The starting design is a 121-residue nanobody that has no reliably predicted way of sitting on its target, the UPF0235 protein AUH19_09720 from Verrucomicrobiota.

Target sequence: MICRMAILRVHIVPNAKTDSVVGEHGGAVKIKLRAQTVEGQANAALVRFLAEQMKLPRHAIVLQRGHKSRDKLIRVDGLSQEDVRPRLLEN

Starting nanobody: QVQLQESGGGLVQPGGSLRLSCAASGFTFKEYAMDWVRQAPEKGLEWVSTIDAYSGITYYKESVKGRFTVSRDNAKNTLYLQMNSLKPEDAAQYYCATLVEDDSEYVTYYRGQGTQVTVSS

Modelled complex:
């Protein structure tokens, strides 16, 4: 049952040494990923990373737009907008 | 403007099959993840399935895995849900839905009018 959803704007930086949240800029959360591309593998890695960080199942993290872009729009099911950023930025 | 129109619902016996369609317009369909959600009487909206943009990964509610298949035809701007082995608990109004960003980066969750699936024993 869908009770809440939140919107997360992400800017990814590929080719990093680790997968990590590095901060926010201009309303987007900047996330480093080890993946070398901004498509396919990077998208899967991002979804996996966010699900782990927010302790949600993978289907709760939906890449809504930006599959071929560093700038991505993410839907997070099961959390309110107020809960998403603290889970990412405080960990 | 974003428009979504579901079709293909109907009355089936337990164990039967239906194929739902969702015609989409007003946004670049292939670039957006799409959902199927459903609502039974006096219940909230329940997530059923999601398909990523382009021809991406599919996800399913546990109770429909192996019975339902979501797919998309990006050339026809159409989303599908093949429902097999239908059970009485699948009876609901089914909606396709998506999040679309407008020009001022305001994001809205759109859904259509829905199509009714009824499973009679």
């Amino acid at each position: 049952m869908i009770c809440r959803m939140a919107i997360l704007r992400v800017h990814i930086v590929p080719n990093a040494k680790t997968d990590s949240v590095v901060g926010e800029h201009g309303g987007a959360v900047k996330i480093k990923l080890r993946a070398q591309t901004v498509e396919g593998q990077a998208n899967a890695a991002l979804v996996r990373f966010l699900a782990e960080q927010m302790k949600l199942p993978r289907h709760a993290i939906v890449l809504q737009r930006g599959h071929k872009s560093r700038d991505k729009l993410i839907r997070v099911d099961g959390l309110s907008q107020e809960d998403v950023r603290p889970r990412l930025l405080e960990n | 403007q974003v428009q979504l129109q579901e079709s293909g619902g109907g009355l089936v016996q337990p164990g039967g099959s239906l194929r739902l369609s969702c015609a989409a317009s007003g946004f670049t369909f292939k670039e957006y993840a799409m959902d199927w959600v459903r609502q039974a009487p006096e219940k909230g909206l329940e997530w059923v399935s999601t398909i990523d943009a382009y021809s991406g990964i599919t996800y399913y509610k546990e109770s429909v895995k192996g019975r339902f298949t979501v797919s998309r035809d990006n050339a026809k701007n159409t989303l599908y849900l093949q429902m097999n082995s239908l059970k009485p608990e699948d009876a609901a109004q089914y909606y396709c839905a998506t999040l679309v960003e407008d020009d001022s980066e305001y994001v809205t969750y759109y859904r259509g009018q829905g199509t009714q699936v009824t499973v009679s024993s």

All structures and outcomes here are model predictions, untested by experiment. Residues are numbered sequentially along each chain, without an antibody numbering scheme. Each design is compared with the reference, the best design up to that point.

Q: Would changing alanine 53 to threonine make a stronger or a weaker candidate for binding?

A: Stronger, by prediction, and this design becomes the reference. The nanobody now takes a definite pose, with Thr53 in its CDR2 loop just brushing the target's Leu63, Gln64 and His67. Such light contacts do little to explain the gain.

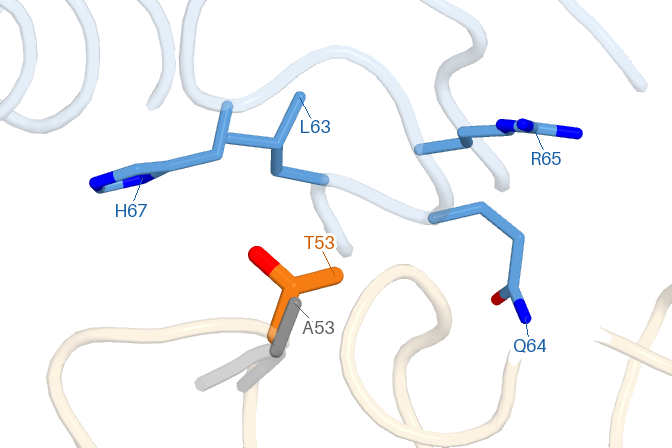
Alanine 53 to threonine, with the old side chain gray, the new one orange, and target Leu63, Gln64, Arg65 and His67 blue. Throughout, dashed lines are the polar contacts of just the one model drawn; only those that persist from model to model count as bonds in the text.

Q: What's the binding verdict on tyrosine 109 to methionine?

A: Unfavorable: predicted binding is much weaker. Tyr109 in CDR3 rests against the target's Met5, and with methionine the nanobody can no longer be placed reliably. A flexible chain may be a poor substitute for the rigid ring.

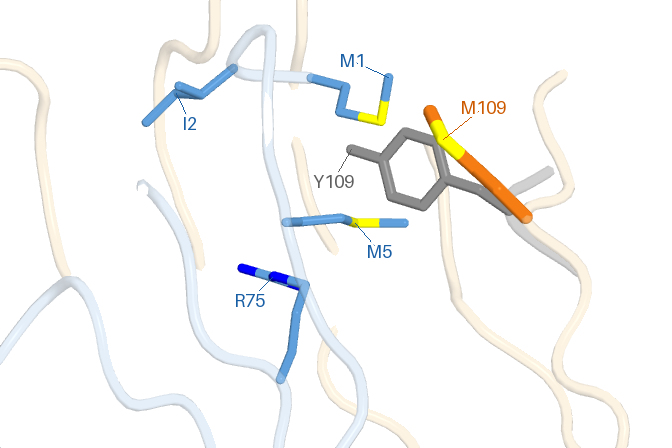
Tyrosine 109 to methionine, beside target Met1, Ile2, Met5 and Arg75.

Q: Can you help me understand how aspartate 35 to tyrosine affects recognition of the target?

A: Predicted recognition improves, so Tyr35 joins the reference. This CDR1 position trades a salt bridge with the target's Arg75 for a hydrogen bond and packing against the same residue. The ring's broad surface may account for the gain, although the binder's Tyr109 loses its contact with target Met5.

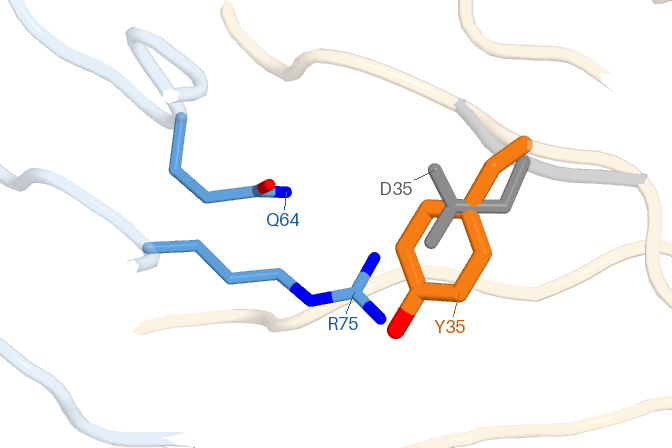
Aspartate 35 to tyrosine, beside target Gln64 and Arg75.

Q: On this new reference, how would you characterise the impact of tyrosine 109 to methionine on the bound state?

A: The modelled bound state is strongly destabilised, and Tyr109 stays. Neither side chain holds a steady target contact here, so the contacts offer no explanation. The tyrosine might help support the nanobody's own CDR3 loop.

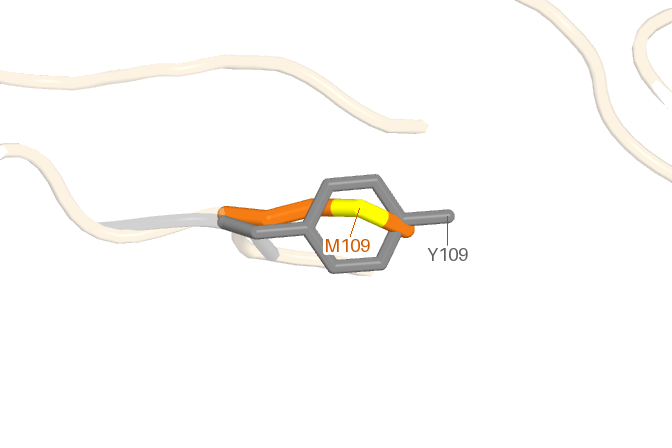
Tyrosine 109 to methionine, with no target residue near enough to draw.

Q: Would combining tyrosine 32 to tryptophan, tyrosine 54 to serine and glutamate 105 to serine give a stronger or a weaker candidate?

A: Weaker, the model suggests, and none is kept. In CDR1, Trp32 lies against the target's Gln64 and Arg65 but lacks Tyr32's hydrogen bond to Arg65. In CDR2, Ser54 gives up the tyrosine's packing on target His67 and Lys68. In CDR3, Ser105 retains the backbone hydrogen bond to target Arg9. The drop cannot be assigned to any one mutation.

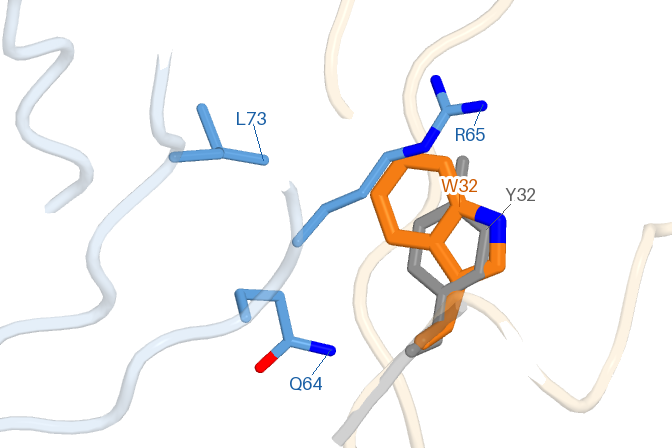
Tyrosine 32 to tryptophan, beside target Gln64, Arg65 and Leu73.

Q: What's the verdict on tyrosine 54 to aspartate?

A: Indifferent: predicted binding shows no real change, and the reference stands. Tyr54 leans on the target's His67 and Lys68, whereas Asp54 finds no lasting partner. The ring's packing therefore seems dispensable.

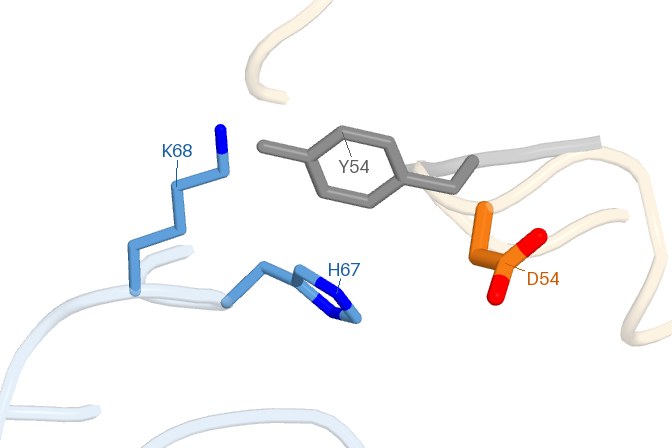
Tyrosine 54 to aspartate, beside target His67 and Lys68.

Q: What does serine 104 to tyrosine do to recognition?

A: Predicted recognition looks essentially the same, so Ser104 remains. Neither residue at this CDR3 position touches the target consistently, which probably leaves the added ring with nothing to contribute.

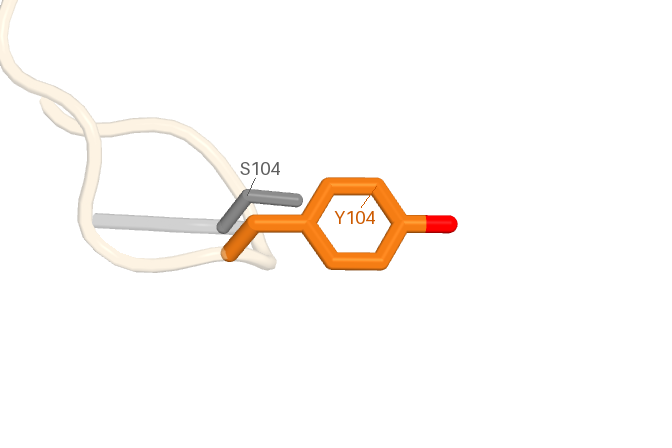
Serine 104 to tyrosine, with no target residue near enough to draw.

Q: How does glutamate 101 to aspartate affect the bound state?

A: The computed bound state is destabilised, and the mutation is dropped. Glu101 in CDR3 forms salt bridges with both Arg9 and Arg65 of the target. Aspartate keeps the Arg65 bridge and packs against Arg65 and Leu73, but loses Arg9, as does the backbone hydrogen bond at the binder's Glu105. With the same charge and one carbon fewer, it appears too short to serve both arginines.

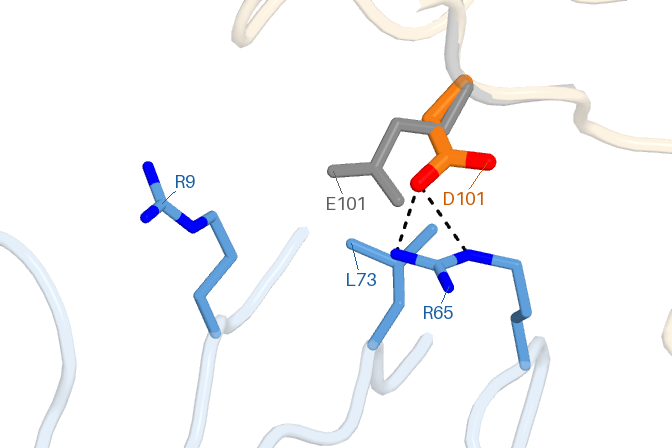
Glutamate 101 to aspartate, beside target Arg9, Arg65 and Leu73.

Q: Would leucine 99 to asparagine make a stronger or a weaker candidate?

A: Weaker, according to the prediction, so Leu99 stays. This CDR3 leucine nestles against the target's Met5, Gln64 and Arg75, with a backbone hydrogen bond to Gln64. Asparagine preserves only the Gln64 contacts. A smaller, polar side chain probably fills this spot less well than a hydrophobic one.

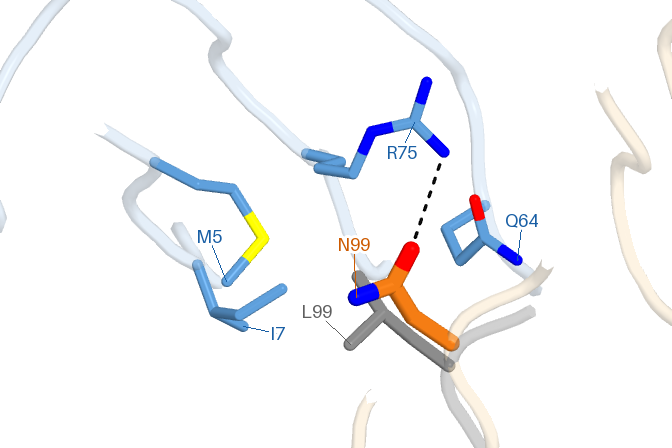
Leucine 99 to asparagine, beside target Met5, Ile7, Gln64 and Arg75.

Q: What's the verdict on threonine 53 to alanine, tyrosine 54 to aspartate and tyrosine 59 to asparagine together?

A: Favorable: predicted binding is stronger, and all three CDR2 mutations enter the reference. Ala53 settles against the target's His67, replacing threonine's glancing contacts. Asp54 also meets His67, though not Lys68. The binder's Asn59 keeps the tyrosine's contact with target His59 and lets go of Arg58.

Smaller side chains may let the loop sit more comfortably. Asp54 alone made no real difference earlier, but the other two mutations are not isolated here, so the credit belongs to the set.

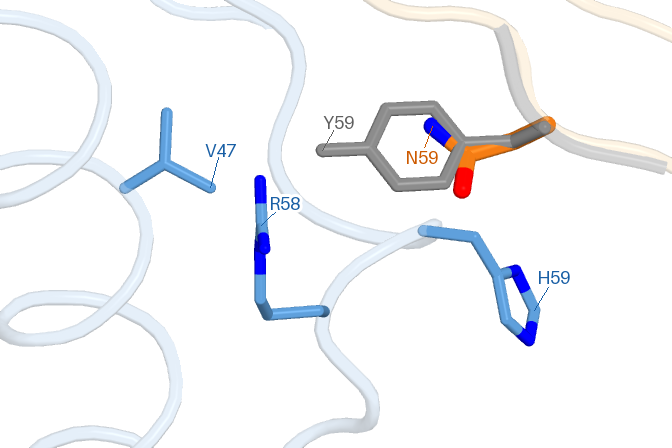
Tyrosine 59 to asparagine, beside target Val47, Arg58 and His59.

Q: How well does the binder recognise the target after changing tyrosine 32 to serine?

A: Predicted recognition suffers badly, and Tyr32 is retained. The tyrosine both packs against the target's Arg65 and hydrogen-bonds to it, while serine only grazes Gln64 and Arg65. Serine has a hydroxyl too, but apparently lacks the reach and surface that the ring provides.

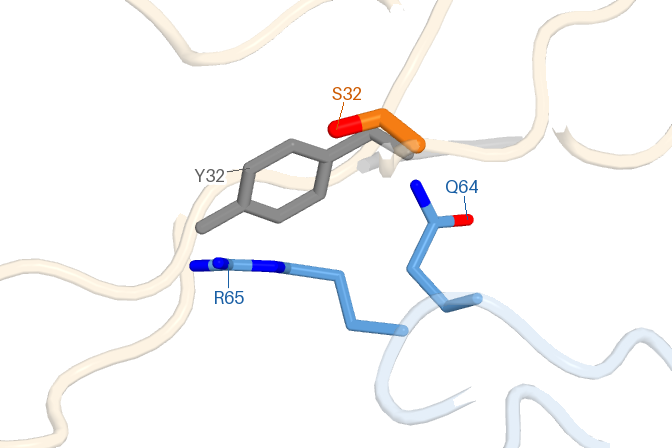
Tyrosine 32 to serine, beside target Gln64 and Arg65.

Q: What is the impact of tyrosine 32 to histidine on the bound state?

A: The modelled bound state is greatly destabilised, leaving the reference unchanged. Histidine still lies against the target's Arg65 but makes no hydrogen bond to it. A bond gained between binder Tyr35 and target Arg75 does not compensate. Taken with serine, this suggests that position 32 needs the ring and its hydroxyl together.

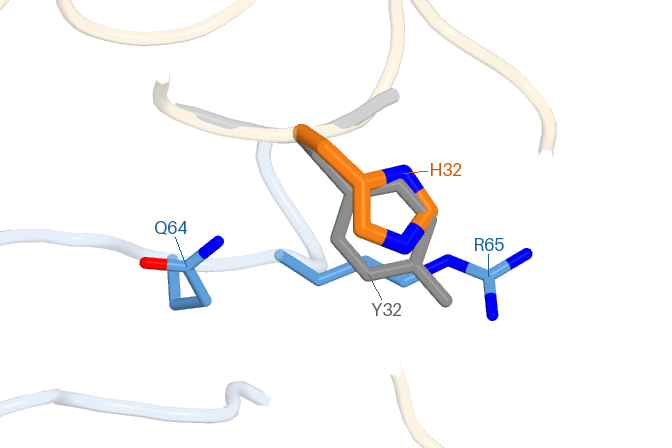
Tyrosine 32 to histidine, beside target Gln64 and Arg65.

Q: Would leucine 99 to arginine give a stronger or a weaker candidate?

A: Far weaker, the model indicates, and it is set aside. Where leucine fits against the target's Met5, Gln64 and Arg75, the arginine design has no dependable pose at all. A long, positive side chain near Arg75 could bring both crowding and repulsion.

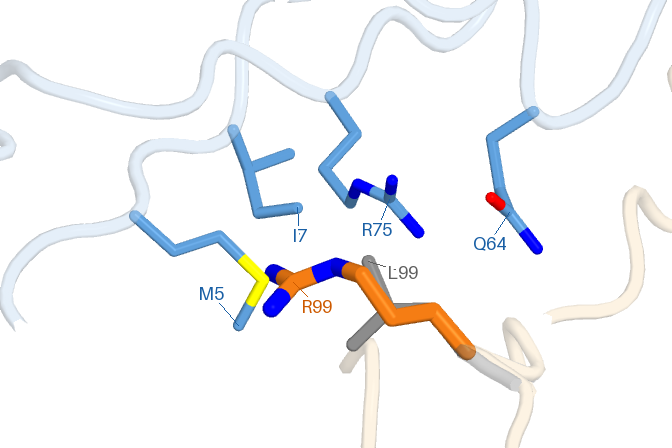
Leucine 99 to arginine, laid onto the earlier design's pose, beside target Met5, Ile7, Gln64 and Arg75.

Q: What's the binding verdict on leucine 99 to tyrosine?

A: Unfavorable: binding is expected to be much weaker, so leucine remains. Tyrosine keeps the packing against target Met5, Gln64 and Arg75 and the backbone bond to Gln64, and binder Tyr35 even gains a hydrogen bond to Gln64. These contacts don't explain the loss, though the ring may be too bulky for the space.

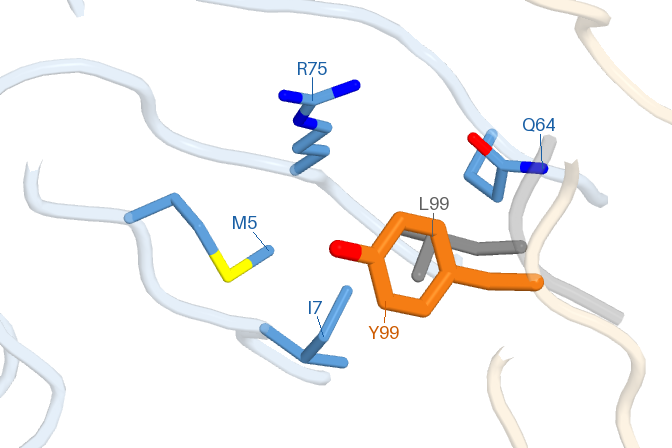
Leucine 99 to tyrosine, beside target Met5, Ile7, Gln64 and Arg75.

Q: Could you walk me through the effect of tyrosine 35 to aspartate on recognition?

A: Predicted recognition improves, and this design becomes the reference. Tyr35 here only packs against the target's Arg75, while aspartate restores the salt bridge. The opposite mutation helped earlier, when tyrosine also hydrogen-bonded to Arg75. The preference seems to depend on the rest of the binder, whose CDR2 has since changed.

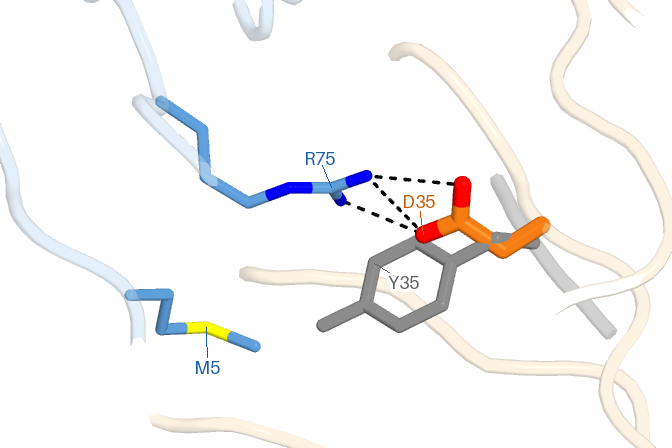
Tyrosine 35 to aspartate, beside target Met5 and Arg75.

Q: How would you characterise the bound state with aspartate 52 to threonine, alanine 53 to threonine and leucine 99 to valine?

A: It is predicted to be destabilised, and none of the three is carried forward. Thr52 loses aspartate's faint contact with the target's His67, while Thr53 replaces alanine's packing on His67 with a hydrogen bond. Val99 keeps leucine's contacts with target Met5 and Gln64 but no longer reaches Arg75. That loss may matter, though it cannot be separated from the CDR2 changes.

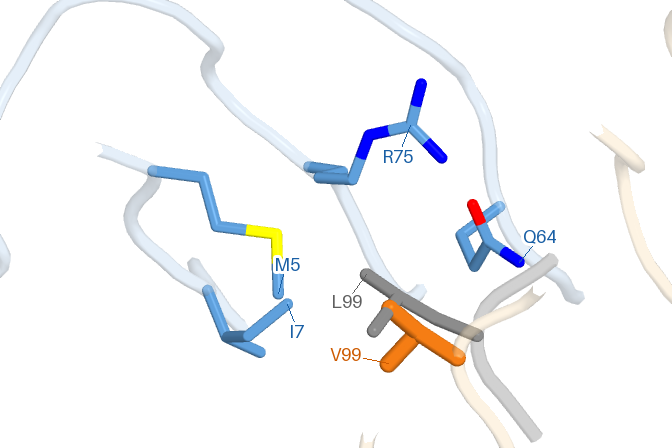
Leucine 99 to valine, beside target Met5, Ile7, Gln64 and Arg75.

Q: Would threonine 50 to arginine, alanine 53 to leucine and glutamate 101 to serine together make a stronger or a weaker candidate?

A: Much weaker, by prediction, so the reference holds. In the reference, Thr50 touches target Val62, Ala53 touches target His67, and Glu101 bridges target Arg9 and Arg65. The new design yields no trustworthy pose to compare. Extra bulk in CDR2 and a more positive binder facing an arginine-rich surface are both plausible causes.

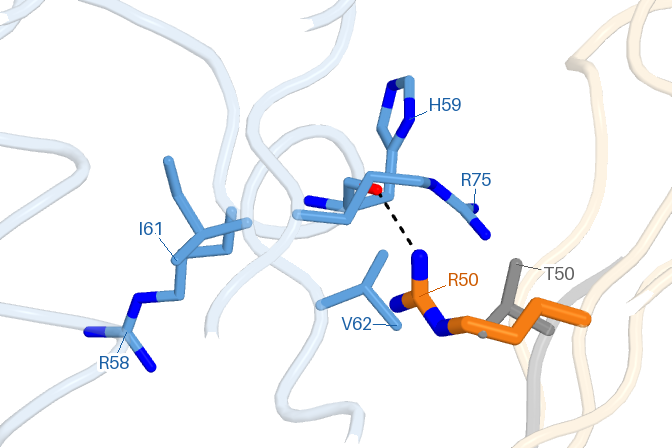
Threonine 50 to arginine, beside target Arg58, His59, Ile61, Val62 and Arg75.

Q: What's the verdict on alanine 33 to proline?

A: Unfavorable: computed binding is far weaker, and Ala33 stays. This CDR1 alanine packs against the target's Gln64 and hydrogen-bonds to it, including backbone to backbone. Proline touches target Val62 and Gln64 but makes no such bonds, likely in part because it has no backbone NH to donate.

The losses spread to CDR3: Thr98 loses its hydrogen bond to target Gln64, and Glu101 and Glu105 lose their links to target Arg9. A new contact between binder Leu99 and target Ile7 does not make up for them.

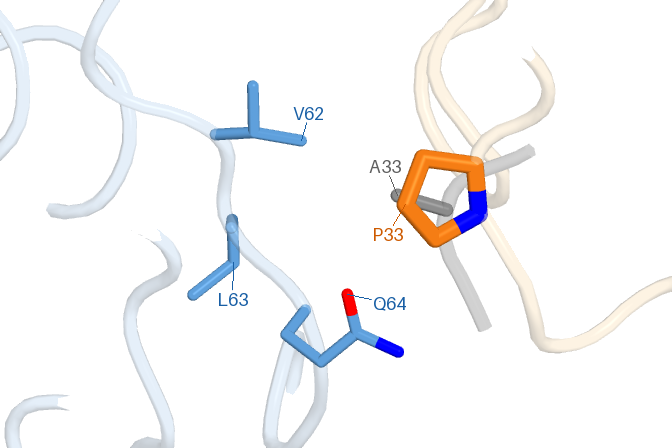
Alanine 33 to proline, beside target Val62, Leu63 and Gln64.

The best design overall is the reference that emerges from tyrosine 35 to aspartate: QVQLQESGGGLVQPGGSLRLSCAASGFTFKEYAMDWVRQAPEKGLEWVSTIDADSGITNYKESVKGRFTVSRDNAKNTLYLQMNSLKPEDAAQYYCATLVEDDSEYVTYYRGQGTQVTVSS

Positions 35 and 53 end where they began, so it differs from the start only by tyrosine 54 to aspartate and tyrosine 59 to asparagine. With that pair, it ranks far above the start and has a confidently predicted interface.

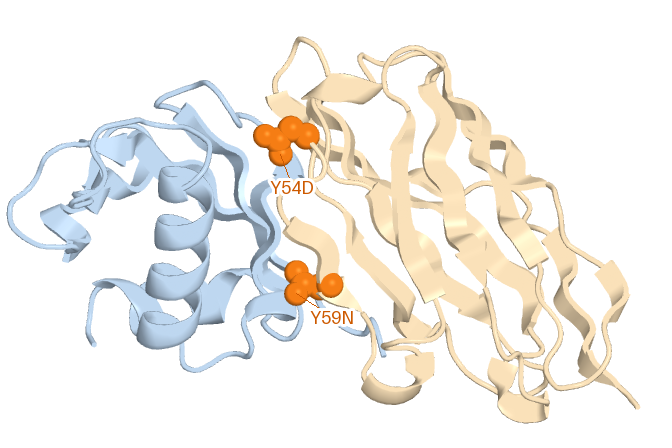
The whole final complex, with the target pale blue, the binder pale orange and the side chains that differ from the start as orange spheres.

The predictions favor a binder built around the target's strand residues Gln64 and Arg65 and the nearby Arg9 and Arg75. On the binder, that means alanine at 33 with its backbone free to hydrogen-bond, tyrosine at 32 for its ring and hydroxyl, a medium-sized hydrophobic leucine at 99, and glutamate at 101 to span two arginines. Tyr109, which lies against target Met5 in the best design, is also worth keeping.

In CDR2, the favored combination is compact: Ala53 and Asp54 against target His67, and Asn59 against target His59. With that loop, position 35 does better as an aspartate paired with target Arg75 than as a tyrosine. The predictions argue against proline at 33, serine or histidine at 32, a shorter acid at 101, methionine at 109, and polar, positive or bulky aromatic replacements at 99.